The target, a helix-turn-helix transcriptional regulator from Atopobiaceae: MLHAMQIIPDVARTHVCTQVEVDMRSMLKVRLFEADMSQKELAERVGVSKDTVWRWTTDEGVGSMTLRRAVEVSEVLGCDVDGQFGLFRR

The starting design, a 67-residue minibinder: DDEESDKILLRIYLAARSTFRRIRENGGKASENDKKKLSEIEEILSFMLKHQDDNDDLHLFFSLLSQ

Predicted complex (target, then binder):
């Protein structure tokens, strides 16, 4: 129910996220290597902590990336958000 | 809770692209599973369009999806 999402507690939002299943495996280390850029350098250019960038390099942590951050990272690295040369494994 | 909504948009974006790719590879014919996934995505997007004031993230989403 669309209205239910407006007033949804955290548990209900988690259920919606689970219903939209997607395989999120990180390719960020590969894109950093291709750009000859360190995790620290990416963190500085995007404006996040190095720990945040490290989290994005792991399959367990890449799901914490927002769409806006994915666009910013792809622009800095000269790659795509998704696809053959994207931030996520095809 | 804007951060959780922003994370949902990335997941929906990736799911939509994956679903569109599968349909394209299947000669333009959506499987029953792909139809279900699109219906779930459309439901979530309809909710966000009607009940959230954060147009910048949704604008970005549709701009990227149109590519």
């Amino acid at each position: 129910m669309l209205h239910a999402m407006q007033i949804i507690p955290d548990v209900a939002r988690t259920h919606v996220c689970t219903q939209v299943e997607v395989d999120m495996r990180s390719m960020l280390k590969v894109r950093l290597f291709e750009a000859d850029m360190s995790q620290k350098e990416l963190a500085e250019r995007v404006g996040v902590s190095k720990d945040t960038v490290w989290r994005w390099t792991t399959d367990e942590g890449v799901g914490s990336m927002t769409l806006r951050r994915a666009v910013e990272v792809s622009e800095v690295l000269g790659c795509d958000v998704d696809g053959q040369f994207g931030l996520f494994r095809r | 809770d804007d951060e959780e909504s922003d994370k949902i948009l990335l997941r929906i974006y990736l799911a939509a692209r994956s679903t569109f790719r599968r349909i394209r590879e299947n000669g333009g014919k959506a499987s029953e599973n792909d139809k279900k996934k699109l219906s779930e995505i459309e439901e979530i997007l309809s909710f966000m369009l009607k009940h959230q004031d954060d147009n910048d993230d949704l604008h970005l989403f549709f701009s990227l999806l149109s590519q």

The site combines helical target residues, including S64, L67, R68 and V71, with loop residues such as V16, C17, V22, M24, D82 and F88. The binder meets it with three helices. All structures and changes in binding described here come from computation, and none has been measured.

Problem: Imagine a mutant that differs from the starting design only by Y13S. How would its predicted affinity compare?

Solution: It is far lower. Y13, in the binder's first helix, rests against the target's L67 and V81, and the serine mutant has no reliable modelled placement. Serine is probably too small and polar to cover these hydrophobic residues.

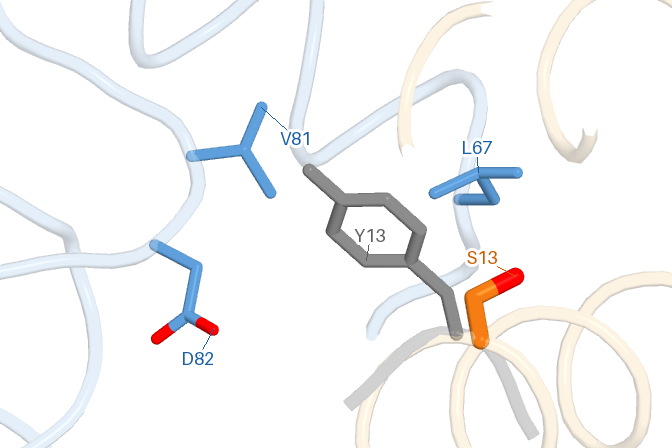
Y13S laid onto the earlier pose near target L67, V81 and D82, with the old side chain gray, the new one orange and target residues blue. Throughout, dashed lines are the polar contacts of just the one model drawn; the text goes by what most predictions agree on, which may be fewer bonds.

Problem: Assess whether D6S with L10F damages predicted binding.

Solution: It does, severely. In the first helix, D6 lies against target T66, while L10 nestles among target M24, M65, T66, L67 and F88. The mutant cannot be docked with confidence. A phenyl ring may overfill that pocket, though either mutation could be responsible.

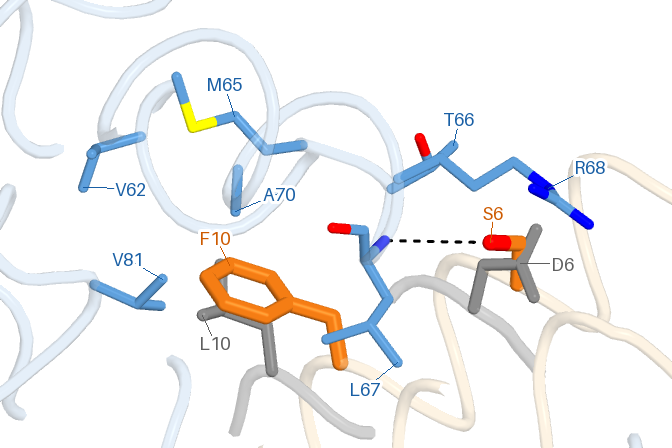
L10F and D6S near target M65, T66 and L67.

Problem: Can the L10M, D56W mutant out-bind the starting design in the prediction?

Solution: No, it falls far short, with no trustworthy pose. Flexible methionine may fill the L10 pocket less snugly than leucine. However, bulky tryptophan also replaces a third-helix aspartate that grazes target R68, so the cause is unresolved.

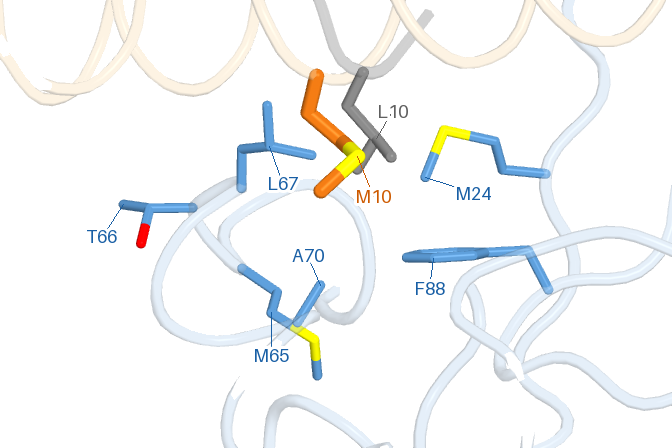
L10M near target M24, M65, L67 and F88.

Problem: Suppose R17K, E40Q and I44T are introduced together. What happens to predicted binding?

Solution: It increases, making this the best design so far. K17 still touches target D82 but lacks arginine's salt bridge. In the second helix, Q40 brushes target V16 and V20 as well as Q19, and T44 trades isoleucine's packing against target V16 for light contact with V16 and C17. The binder repositions: L14 leaves target D82, and Y13 gains a hydrogen bond to it. That bond may help, but no single mutation can be credited.

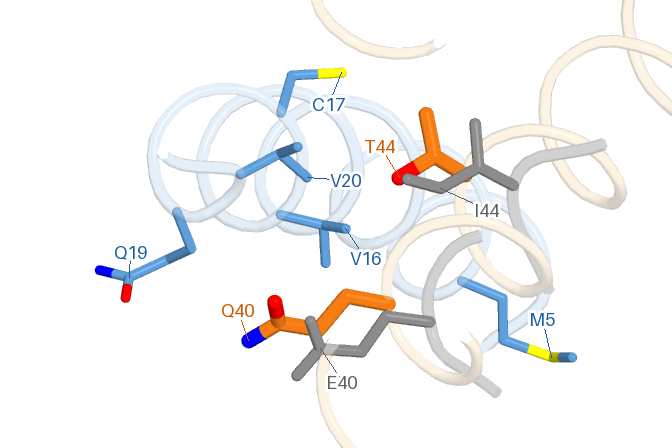
I44T and E40Q near target V16, C17, Q19 and V20.

Problem: Imagine adding only Q52F and S66A to the best design so far. How would predicted affinity compare?

Solution: It is roughly unchanged, and neither mutation is kept. Binder positions 52, in a loop, and 66, in the third helix, make no lasting target contact before or after.

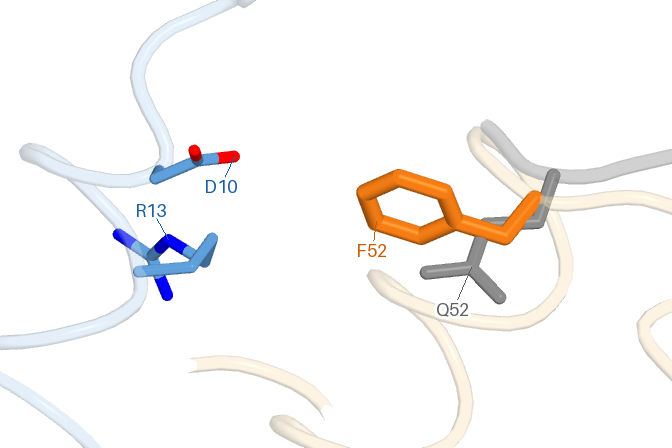
Q52F with target D10 and R13.

Problem: Assess whether L10I harms predicted binding.

Solution: It does, greatly. The contacts of L10 with target M24, M65, T66, L67 and F88 give way to an uncertain pose. Isoleucine matches leucine in size but branches nearer the backbone, so this pocket seems to select for shape as well as hydrophobicity.

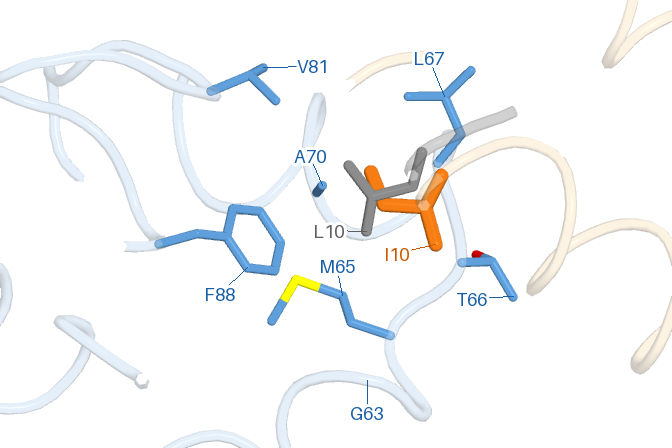
L10I near target M65, L67 and F88.

Problem: Is the L14A, K17M, D57R mutant predicted to out-bind the best design so far?

Solution: No, it is far weaker and has no dependable placement. Alanine shortens L14, which covers target V22, M24 and F88. Methionine removes the positive charge beside target D82. Arginine replaces the third-helix aspartate that forms a salt bridge with target R68, inviting repulsion. Any of these could contribute.

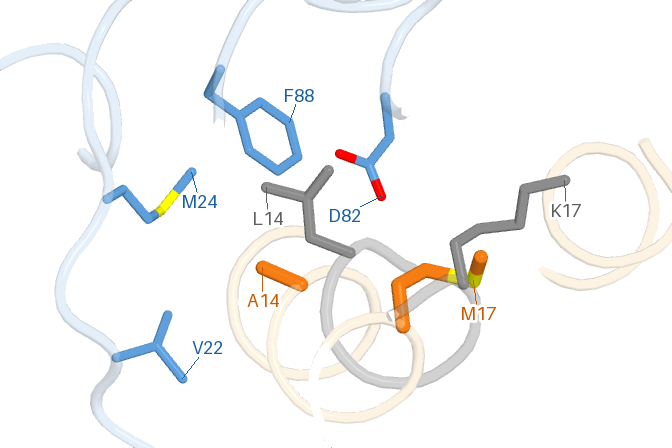
L14A and K17M near target V22, M24, D82 and F88.

Problem: What happens to predicted binding if R11I is introduced?

Solution: It drops sharply. R11, in the first helix, lies against target V22, whereas isoleucine only skims target V20 and E21. The binder moves, separating L10 from target M24 and costing Y13 its contact with target V81 and hydrogen bond to D82. Arginine's long reach may help keep the helix seated.

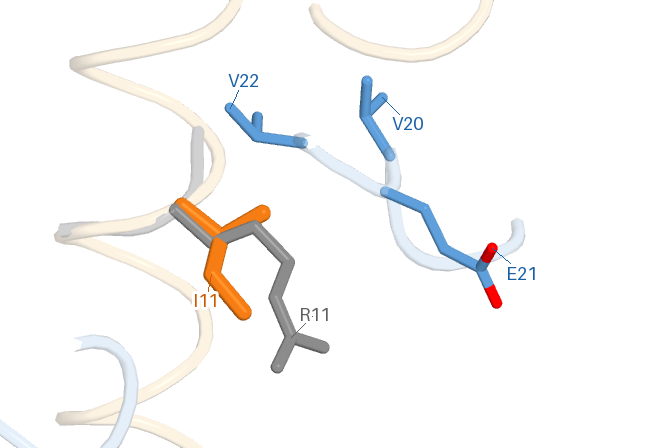
R11I near target V20, E21 and V22, with the old binder laid onto the new pose.

Problem: Picture the best design so far with D1S and K7R. How would its predicted affinity compare?

Solution: It is higher, and both mutations are carried forward. Binder position 1 stays clear of the target. R7 retains lysine's contact with target S64 and adds a hydrogen bond to its backbone, while R11 switches from target V22 to M24. The new bond is a plausible cause, although K7R is not tested alone.

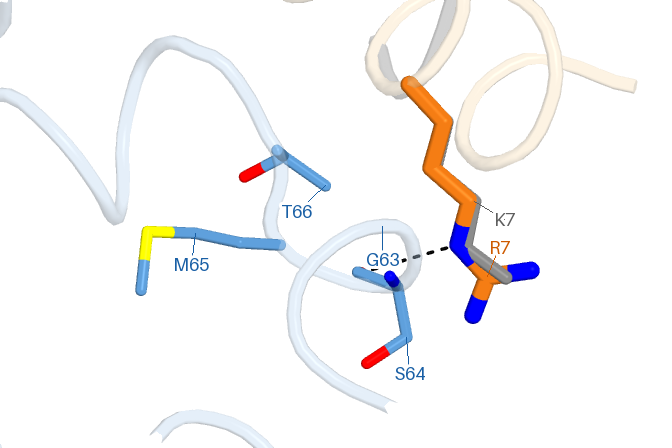
K7R near target G63, S64, M65 and T66.

Problem: Assess whether A15F, E25I and D56E together damage predicted binding.

Solution: They do; it weakens. In the first helix, F15 presses against target V20, E21 and V22, a stretch alanine hardly reaches, but I25 forfeits glutamate's salt bridge with target R90. E56 loses aspartate's faint touch on target R68, and the binder settles differently. The added packing apparently fails to offset the other changes.

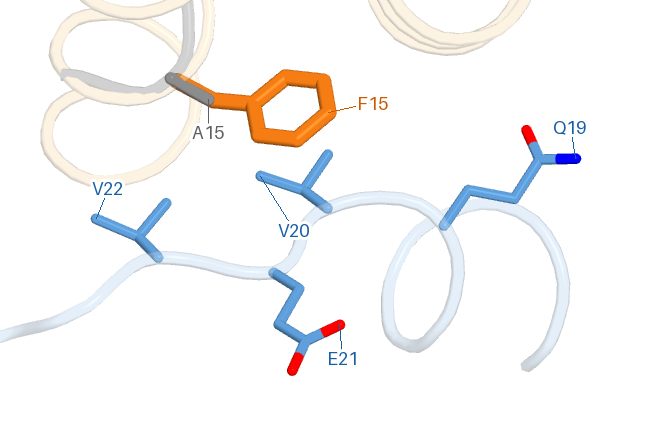
A15F near target V20, E21 and V22.

Problem: Can the R7Y, R11H mutant beat the best design so far in predicted binding?

Solution: No, it falls short. Y7 gives up target S64, including the hydrogen bond, for C17. H11 leaves target M24 for C17, V20, E21 and G63, hydrogen-bonding to the G63 backbone. In the altered pose, L10 loses target M24 and T66, and Y13 loses target V81. The new contacts seem to come at the expense of the hydrophobic core.

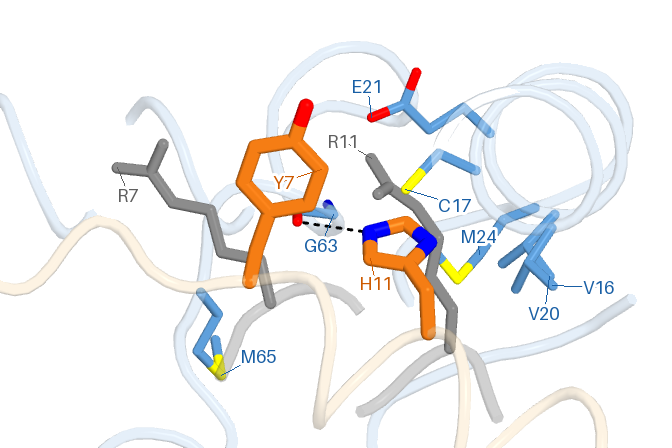
R11H and R7Y near target C17, V20, E21 and G63.

Problem: Suppose E3D and L60A are made together. What happens to predicted binding?

Solution: It decreases steeply. Binder position 3 grazes target T66 with either acid. L60, in the third helix, lies across target L67, R68 and V71, while alanine scarcely reaches L67. Binder R21 also loses its packing against target R90. The lost leucine surface is the likelier cause, though it is not isolated.

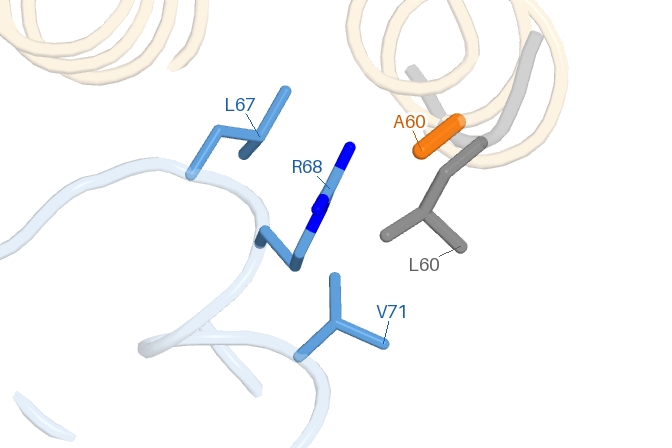
L60A near target L67, R68 and V71.

Problem: Imagine a mutant carrying just Y13D and R21E on the best design so far. How would predicted affinity compare?

Solution: It is far lower, with no convincing pose. Aspartate removes the ring that covers target L67 and V81 and puts a negative charge where tyrosine hydrogen-bonds to target D82. R21E might be expected to relieve repulsion from target R90, but any benefit is hidden. The result fits the loss seen with Y13S.

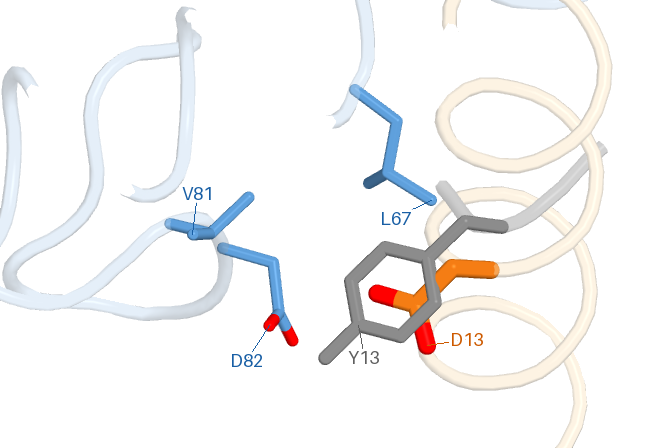
Y13D laid onto the earlier pose near target L67, V81 and D82.

Problem: Assess whether F47Y with M48L damages predicted binding.

Solution: It doesn't; binding is predicted to improve, and this becomes the best design so far. In the second helix, F47 contacts target R13 and C17, whereas Y47 keeps only R13. Binder position 48 has no persistent target contact with either side chain. These contacts do not explain the gain.

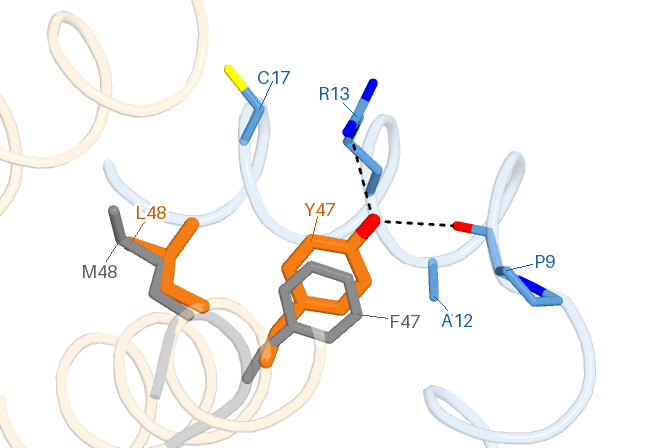
F47Y and M48L near target R13 and C17.

Problem: Can the R7W, K37E mutant out-bind the best design so far in the model?

Solution: No, it falls far short. W7 moves from target S64 to C17, and second-helix E37 loses lysine's light contact with target E21, whose charge it now shares. As the binder reorients, L10 and R11 both lose target M24. The resemblance to the mutant containing R7Y suggests that rings at position 7 unsettle the helix, though neither is tested alone.

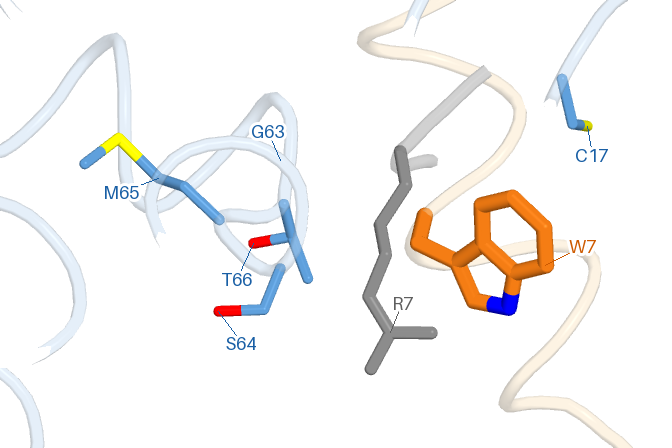
R7W near target C17, G63 and S64.

Problem: What happens to predicted binding when R11P, L14F and K17D are introduced?

Solution: It falls heavily. P11 exchanges target M24 for V20, V22 and G63. F14 keeps leucine's partners and adds target R90. D17 forms a salt bridge with target R90 but sits near the like-charged target D82. The binder is displaced, losing its contacts with target T66 through D6, S64 through R7 and L67 through L9. Proline may distort the helix, but the three effects cannot be separated.

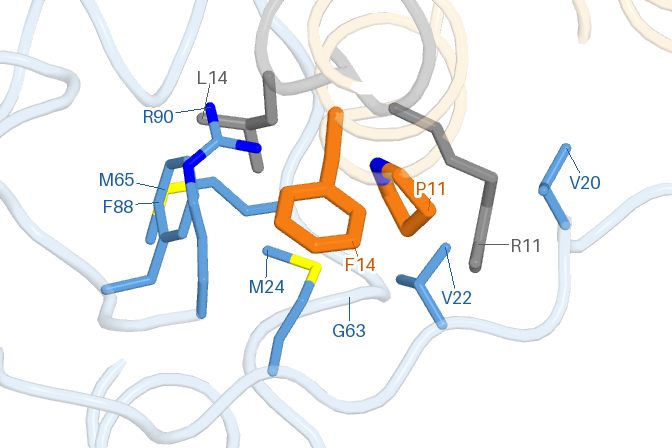
L14F and R11P near target V22, M24, F88 and R90.

Problem: Imagine changing the best design so far only by Q40R and E43A. How would predicted affinity compare?

Solution: It is comparable, and the mutations are not retained. R40 skims target Q19 and V20 just as glutamine does, and binder position 43 makes no stable target contact either way. This edge of the second helix appears tolerant.

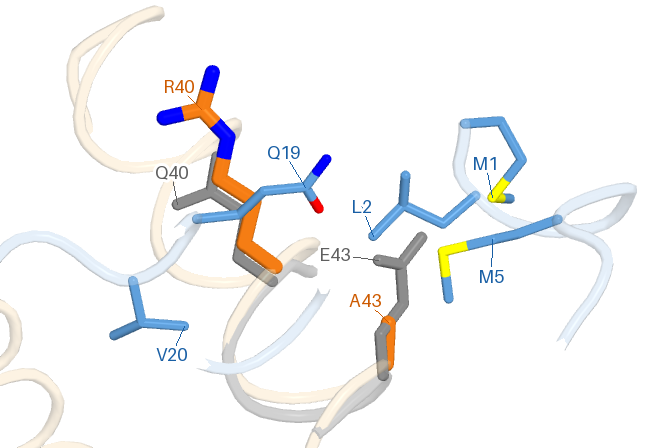
E43A and Q40R near target M5, Q19 and V20.

Problem: Assess whether D53P hurts predicted binding.

Solution: It doesn't; predicted binding improves, and the mutation is kept. Neither side chain at this binder loop position engages the target, although binder E43 now rests against target V16. Proline may stiffen the loop between the second and third helices, an indirect effect that the contacts cannot confirm.

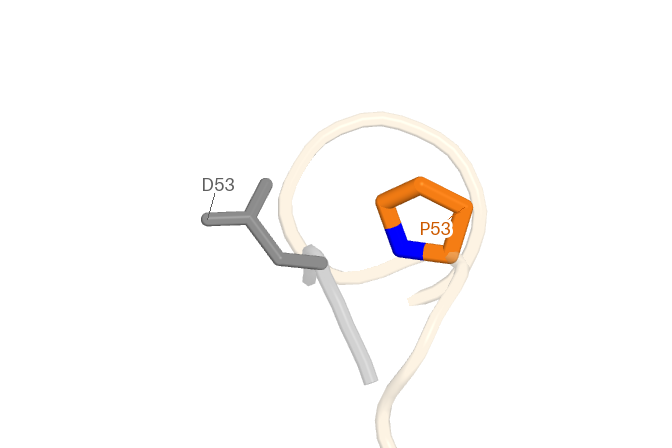
D53P, with the old binder laid onto the new pose and no target residue close enough to draw.

The best design overall carries D1S, K7R, R17K, E40Q, I44T, F47Y, M48L and D53P. It has a confidently modelled interface and is predicted to bind far better than the starting design.

Its sequence: SDEESDRILLRIYLAAKSTFRRIRENGGKASENDKKKLSQIEETLSYLLKHQPDNDDLHLFFSLLSQ

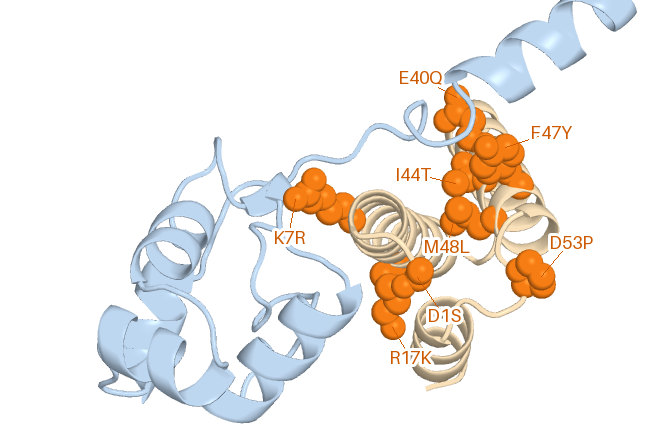
The final complex, with the target pale blue, the binder pale orange and side chains that differ from the start as orange spheres.

For this target, the predictions favor a closely fitted hydrophobic core. The clearest preferences are binder L10 in the pocket around target M24, M65, L67 and F88, Y13 covering target L67 and V81 while hydrogen-bonding to D82, and R11 reaching along target V22 and M24. Evidence from combined mutations also favors L14 against target V22, M24 and F88, and L60 across target L67 and V71.

Around that core, the favored binder has R7 at the backbone of target S64, K17 beside target D82 and D57 paired with target R68, plus proline at loop position 53. The predictions argue against reshaping L10, putting small polar residues at 13 or replacing R11. Less directly, they discourage rings at 7, shortened core leucines and like charges facing target D82 or R68. Extra contacts offer little when they come with a first helix pulled out of position.